The target was a CARD domain-containing protein from Hyloidea frogs, possibly a single domain of it. Its site spanned several helices and adjoining loops, mixing hydrophobic patches with acidic and basic side chains.

Target sequence: MLSSLYLSVSGCASQEPAKREDQGAAAGDEKHFVDKHRTDLIQRVTLVAPILDDLLQMRLLPCEAYDTVRSINTNQEKMRALYDHVKSWGNKDKDKFLQSLRRHNSPLIRDLEEAKA

Starting binder, a 75-residue minibinder: NEYRRLYREVQRQYERISDVISFTFYRLFRQAQRNPGNPIIRYRLRRVRRLQRITDDFFQSILERIQRMIRAEEQ

In silico complex, binder last:
Amino acid sequence: MLSSLYLSVSGCASQEPAKREDQGAAAGDEKHFVDKHRTDLIQRVTLVAPILDDLLQMRLLPCEAYDTVRSINTNQEKMRALYDHVKSWGNKDKDKFLQSLRRHNSPLIRDLEEAKA
Amino acid sequence: NEYRRLYREVQRQYERISDVISFTFYRLFRQAQRNPGNPIIRYRLRRVRRLQRITDDFFQSILERIQRMIRAEEQ
Repeated sequence: MLSSLYLSVSGCASQEPAKREDQGAAAGDEKHFVDKHRTDLIQRVTLVAPILDDLLQMRLLPCEAYDTVRSINTNQEKMRALYDHVKSWGNKDKDKFLQSLRRHNSPLIRDLEEAKA
Repeated sequence: NEYRRLYREVQRQYERISDVISFTFYRLFRQAQRNPGNPIIRYRLRRVRRLQRITDDFFQSILERIQRMIRAEEQ
């Protein structure tokens, strides 16, 4: 079980190929939700540690990055450091980040979705 | 108002408990990397992630209820 989760190291195995997703449908030609709401998420997310745990287990965040982000003293700075990694992710990986955000910070995500709907 | 203060207090407790569980998870995760295939470490990892999920479900349900009370009072 864990050996199947054992990455060939850090997350290099989750390297995305040179895949470019078209900007999407006419209604969704904007940035991904997590990019669009970056400022709000950095300011308002309070439960960062469970998100980091999810991302580590999903192989989206290598252990070194996890340690660095977790050692930061404030939630806002943790989120900024996390976004240094998220900003280069493809949309499928950003969807997984959003799933983790929704699970651990549900009232905030609902509020942001309702304000833009 | 009283509900907003309650929300902050519950959120603070949630953060404290969640941080302890997360630290335990990461310590076990590192042990599993050093000892791949150890069934005791894998069992402990499953337990701590289950505890994390139970904790999240418990606190999120309470925070959702308090948030509804805040909205109702301010409407």

All structures and binding outcomes here were computed rather than measured. The binder's first helix ran from target Thr46 and Leu47 to Leu56, Tyr66 and Asp67; its second ran from target Pro50 and Asp53 to His104, Pro107 and Arg110. Each round mutated the template, the best binder so far, and was compared with it.

## Round 1

D56R/R68D was predicted to be very helpful and became the template. In helix 2, binder Asp56 had hydrogen-bonded to target His104; Arg56 instead packed against His104 and Arg103. Its longer side chain may have buried enough surface to offset the neighboring positive charge. Position 68 made no stable contact either way, though its charge reversal could have contributed.

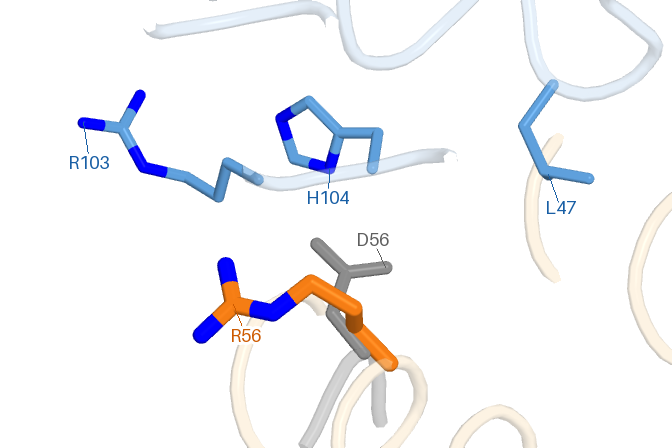
D56R beside target Leu47, Arg103 and His104, with the old side chain gray, the new one orange and target residues blue. Here and below, any dashes link polar atoms that lie close in one sampled model; a bond that most other predictions lack is treated as absent in the text.

## Round 2

With F25D/Q60I, the modelled interface deteriorated sharply. Binder Phe25 had rested against target Asp53 and Gln57, whereas Asp25 put a probably repulsive negative charge beside Asp53. Binder Ile60 traded hydrogen bonds to the target's Arg103 and His104 backbone for packing on Ser106 and Pro107. The pair was dropped.

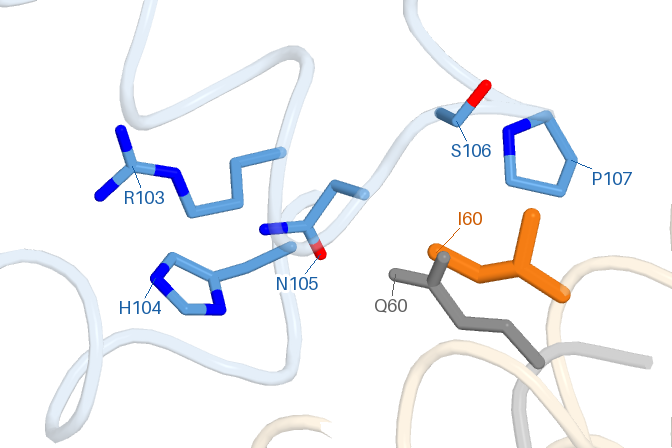
Q60I with target residues Arg103 through Pro107.

## Round 3

Y26F/R34K was predicted to be harmless but no better, and was not kept. Binder Phe26 preserved tyrosine's packing on target Leu56, Cys63, Tyr66 and Asp67 while losing its hydrogen bonds, suggesting that the hydroxyl was dispensable. Position 34 had no lasting contact.

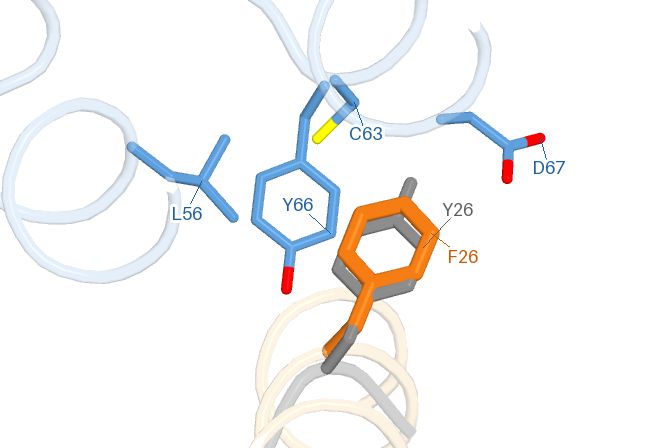
Y26F among target Leu56, Cys63, Tyr66 and Asp67.

## Round 4

S22D/R49Y underperformed badly in silico and was discarded. Binder Asp22 lost serine's hydrogen bond to target Asp53 and lay against Ala49 and Pro50. Binder Tyr49 gave up salt bridges to target Asp53 and Asp54, touching Leu2 instead, and the pose shifted. Both mutations plausibly made the binder less suited to this acidic patch.

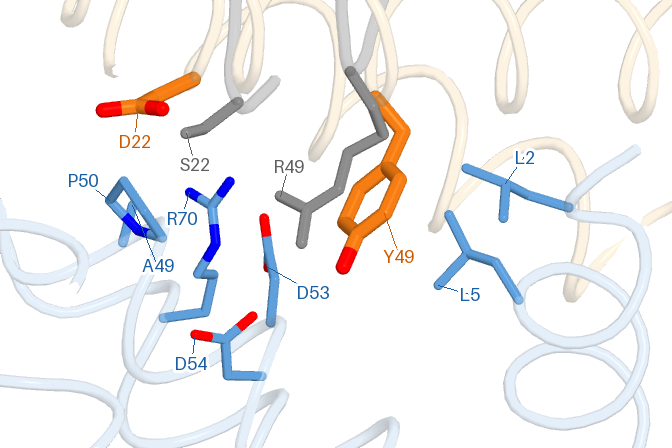
S22D/R49Y near target Ala49, Pro50, Asp53 and Asp54.

## Round 5

R30H/R56H was predicted to be very harmful, so the template stood. Binder His30 gained a hydrogen bond to target Asp67, but the shorter His56 kept only target His104, losing Arg103. The binder shifted, and its Tyr26 came away from target Leu56 and Asp67, perhaps compounding the loss.

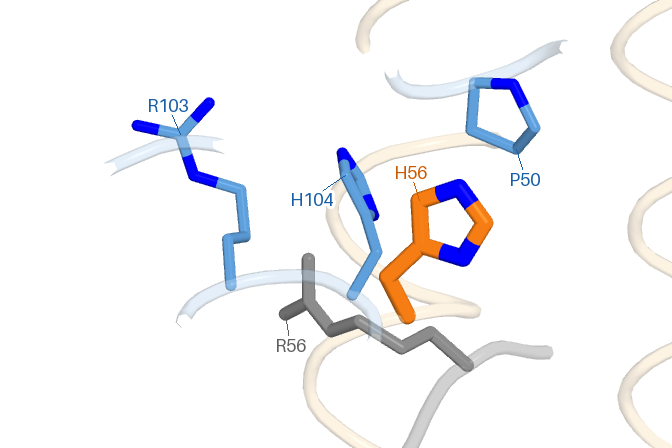
R56H beside target Pro50, Arg103 and His104.

## Round 6

E15R/Q67I plainly underperformed in silico and was set aside. Binder Glu15 had packed against the target's Thr46 and Leu47 loop, which Arg15 only grazed. Binder Ile67 settled on target Pro107, but Asp19 lost its salt bridge to target Arg70.

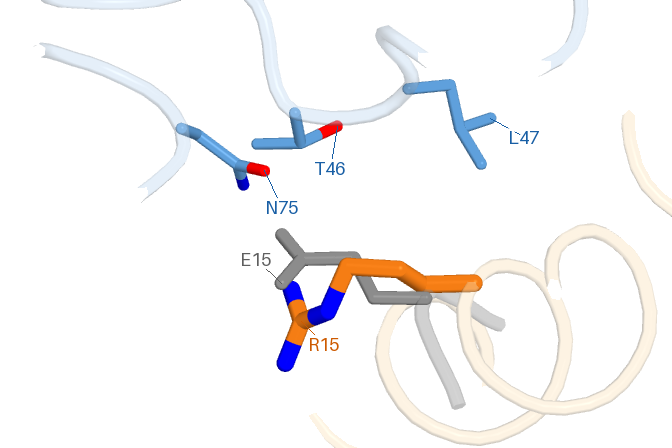
E15R near target Thr46, Leu47 and Asn75.

## Round 7

The modelled interface clearly improved with F29Y/Q60N, which became the template. Binder Tyr29 packed on target Leu56 and Cys63, as phenylalanine had. Binder Asn60 kept the hydrogen bond to target Arg103's backbone but lost that to His104. The shorter amide may have let helix 2 settle, since its Glu64 and Gln67 gained hydrogen bonds to target Ser106 and Pro107's backbone, respectively.

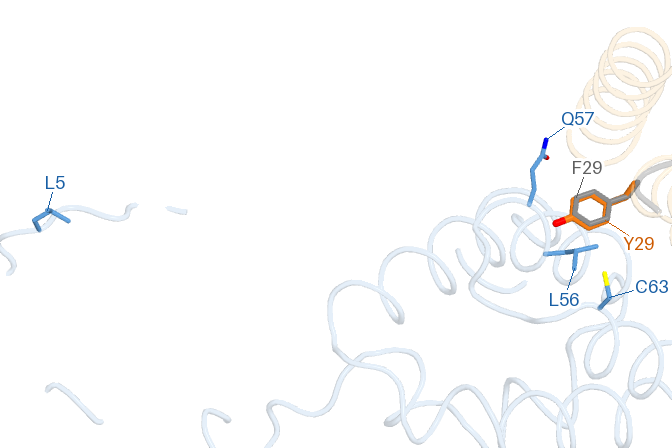
F29Y beside target Leu56, Gln57 and Cys63.

## Round 8

Q11L/Y26V was predicted to be strongly harmful and was dropped. Binder Leu11 still touched target Thr46 but could not hydrogen-bond to it. Binder Val26 reached only target Tyr66, probably being too small for the patch the ring had covered.

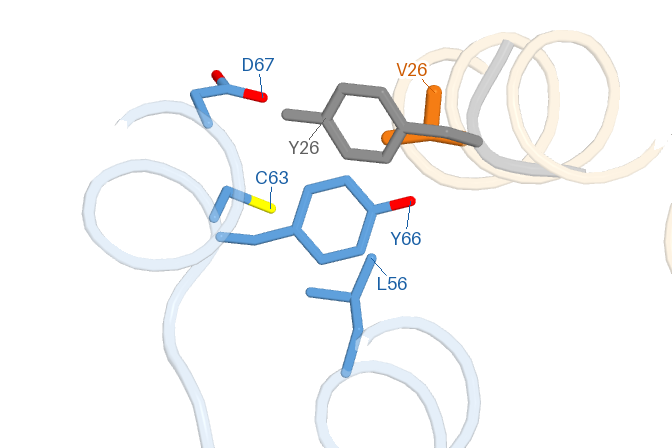
Y26V among target Leu56, Cys63, Tyr66 and Asp67.

## Round 9

Under D19S/R49Q, the modelled interface deteriorated markedly, leaving the template in place. Binder Ser19 replaced a salt bridge to target Arg70 with a backbone hydrogen bond. Binder Gln49 still bonded to target Gln57 but lost Asp53 and Asp54. Removing both charge pairs together may explain the decline.

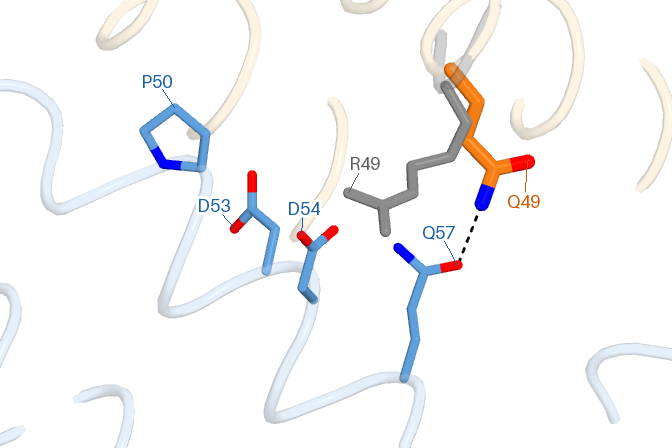
R49Q near target Pro50, Asp53, Asp54 and Gln57.

## Round 10

Y26F/N60L performed on a par with the template in silico and was not adopted. Binder Phe26 again preserved the ring's packing. Binder Leu60 exchanged its hydrogen bond to target Arg103's backbone for packing on His104 and Pro107, so this position apparently tolerated a nonpolar side chain.

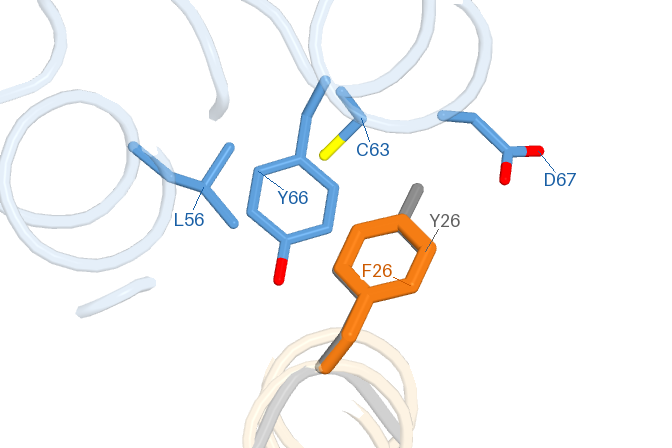
Y26F with target Leu56, Cys63, Tyr66 and Asp67, the old binder overlaid on the new pose.

## Round 11

F23D/E64L clearly outperformed the template in silico and replaced it. Binder Phe23 had only brushed target Arg70; Asp23 formed a salt bridge with it, taking over from binder Asp19. Binder Leu64 surrendered glutamate's salt bridge to target Arg110 but packed across Ser106, Pro107 and Arg110, whose aliphatic stem can suit leucine. Binder Asn60 and Gln67 also gained hydrogen bonds. Either mutation could have driven the gain.

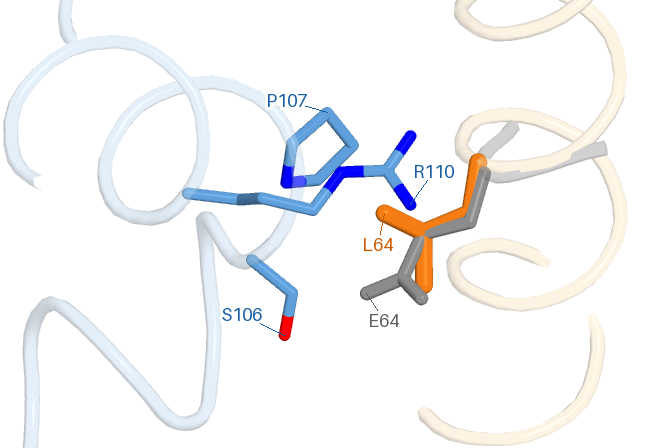
E64L against target Ser106, Pro107 and Arg110.

## Round 12

F25Y/R49K left the modelled interface about as good and was not kept. Binder Tyr25 retained the packing on target Asp53. Binder Lys49 lost target Asp53 and Gln57 but held the Asp54 salt bridge, which apparently sufficed.

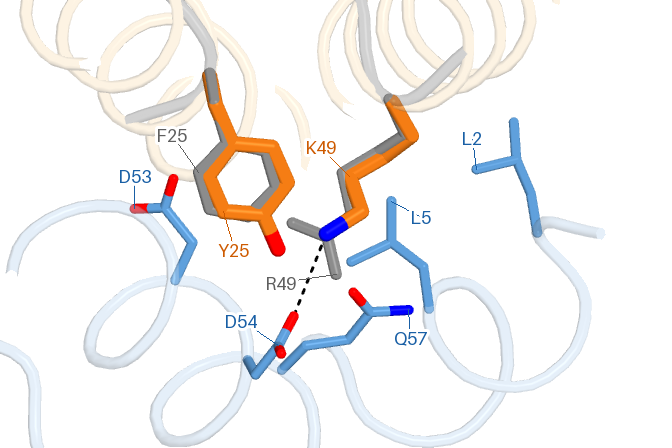
F25Y/R49K near target Asp53, Asp54 and Gln57, the old binder overlaid on the new pose.

## Round 13

Q11I/F25R was predicted to be harmless, without displacing the template. Binder Ile11 kept packing on target Thr46 without the hydrogen bond. Binder Arg25 still lay on target Asp53 and added bonds to Asp54 and Gln57, but binder Arg49 lost its own Asp54 salt bridge, suggesting an exchange with no net gain.

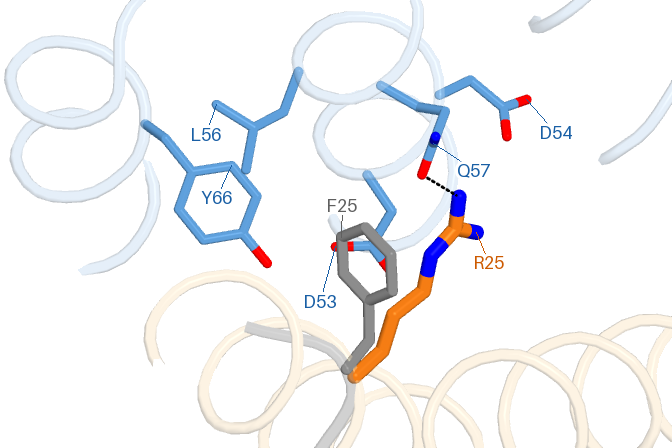
F25R near target Asp53, Asp54, Leu56 and Gln57.

## Round 14

S22K/Y26I underperformed severely in silico and was discarded. The variant could not be placed reliably, so its contacts were unknown. Lysine may have crowded the space binder Ser22 occupied by target Ala49 and Asp53, while isoleucine removed the ring at binder position 26.

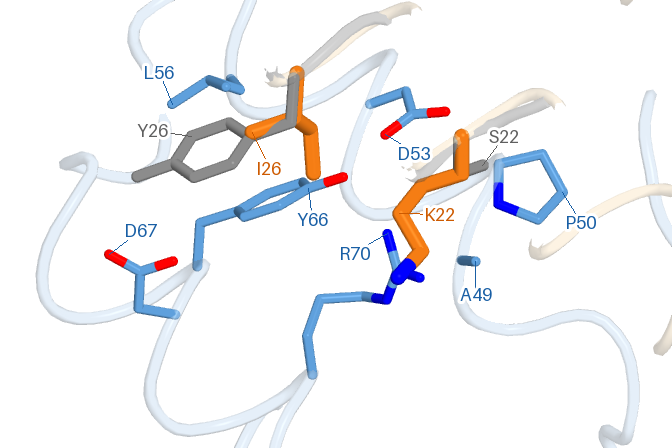
S22K/Y26I overlaid on the earlier pose, near target Ala49, Asp53, Leu56 and Tyr66.

## Round 15

The modelled interface deteriorated greatly with Y26T/Q67D, which was dropped. Binder Thr26 hydrogen-bonded to target Tyr66 and Arg70 but no longer covered Leu56, Cys63 or Asp67. Binder Asp67 gained a salt bridge to target Arg110 while losing Pro107. The new polar contacts apparently could not replace the packing.

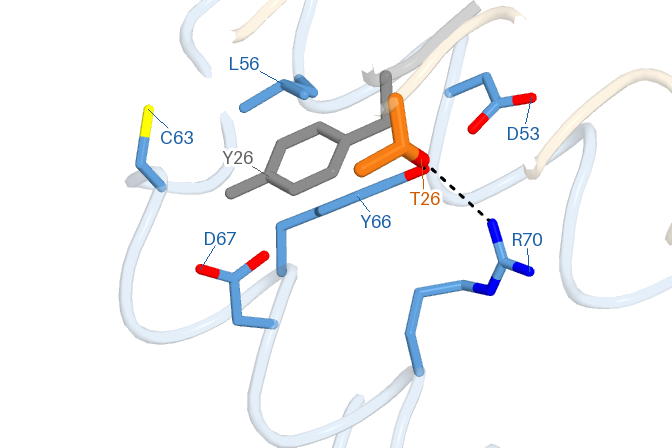
Y26T near target Leu56, Cys63, Tyr66, Asp67 and Arg70.

## Round 16

Y26H/R49N was predicted to be harmless, and the template stayed. In a shifted pose, binder His26 left tyrosine's patch to pack on and hydrogen-bond to target Arg70, while binder Asn49 kept only target Gln57. Binder Phe25 reached target Leu56, perhaps compensating, but the contacts did not fully explain this tolerance.

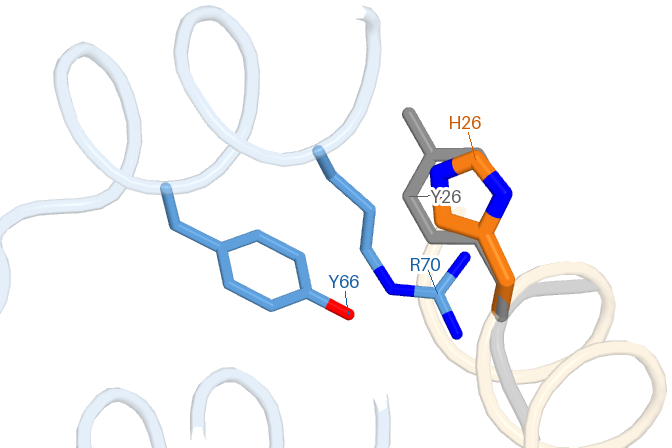
Y26H with target Tyr66 and Arg70, the old binder overlaid on the new pose.

## Round 17

Y7F/R71K matched the template in silico and was not adopted. Binder Phe7 packed on target Pro107 as tyrosine had. Binder Lys71 kept the salt bridge to target Glu114 and lost that to Asp111, apparently at little cost.

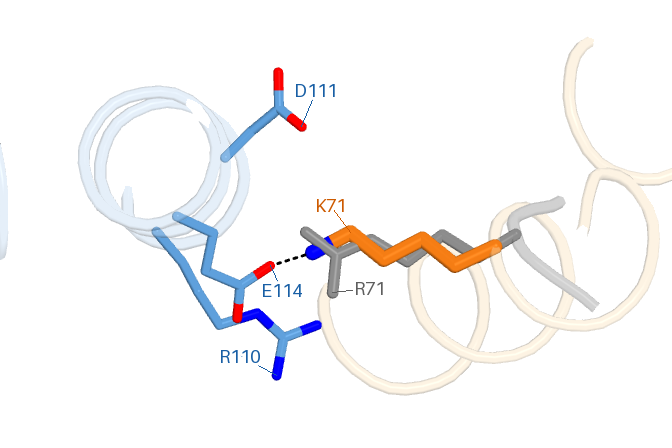
R71K near target Arg110, Asp111 and Glu114.

## What the predictions favored

The best design came from round 11 and carried F23D/F29Y/D56R/Q60N/E64L/R68D. It far outperformed the starting binder in silico, with a confidently modelled interface.

Final sequence: NEYRRLYREVQRQYERISDVISDTFYRLYRQAQRNPGNPIIRYRLRRVRRLQRITRDFFNSILLRIQDMIRAEEQ

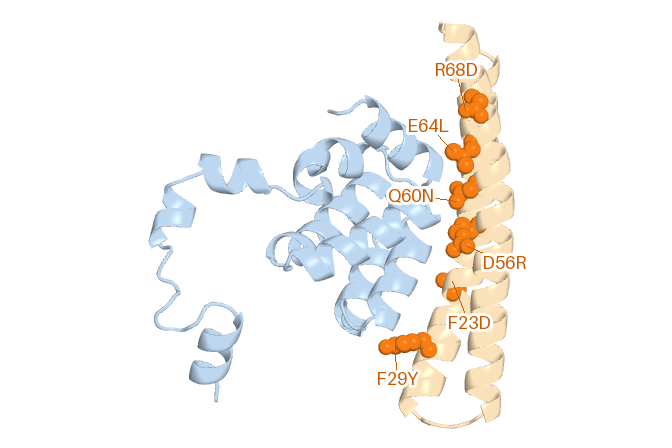
The final complex, with the target pale blue, the binder pale orange and side chains changed from the start as orange spheres.

Because mutations came in pairs, preferences at single positions remained inferences. On helix 1, the predictions favored tyrosine or phenylalanine at binder position 26, covering target Leu56, Cys63, Tyr66 and Asp67, with another ring at 29. They also favored a small serine at 22 beside target Asp53 and an acid, at 19 or 23, for target Arg70.

On helix 2, they favored arginine or lysine at binder position 49 for target Asp54, although asparagine was tolerated in a shifted pose. The best design laid Arg56 along target Arg103 and His104, with binder Asn60, Leu64 and Gln67 combining hydrogen bonds and packing from target Ser106 to Arg110. Its Asp68 paired with target Arg110, and a base at 71 with target Glu114.

The predictions argued against valine, isoleucine or threonine at binder position 26, charged residues at 22, an acid at 25 facing target Asp53, and removing the charges at 19 and 49 together.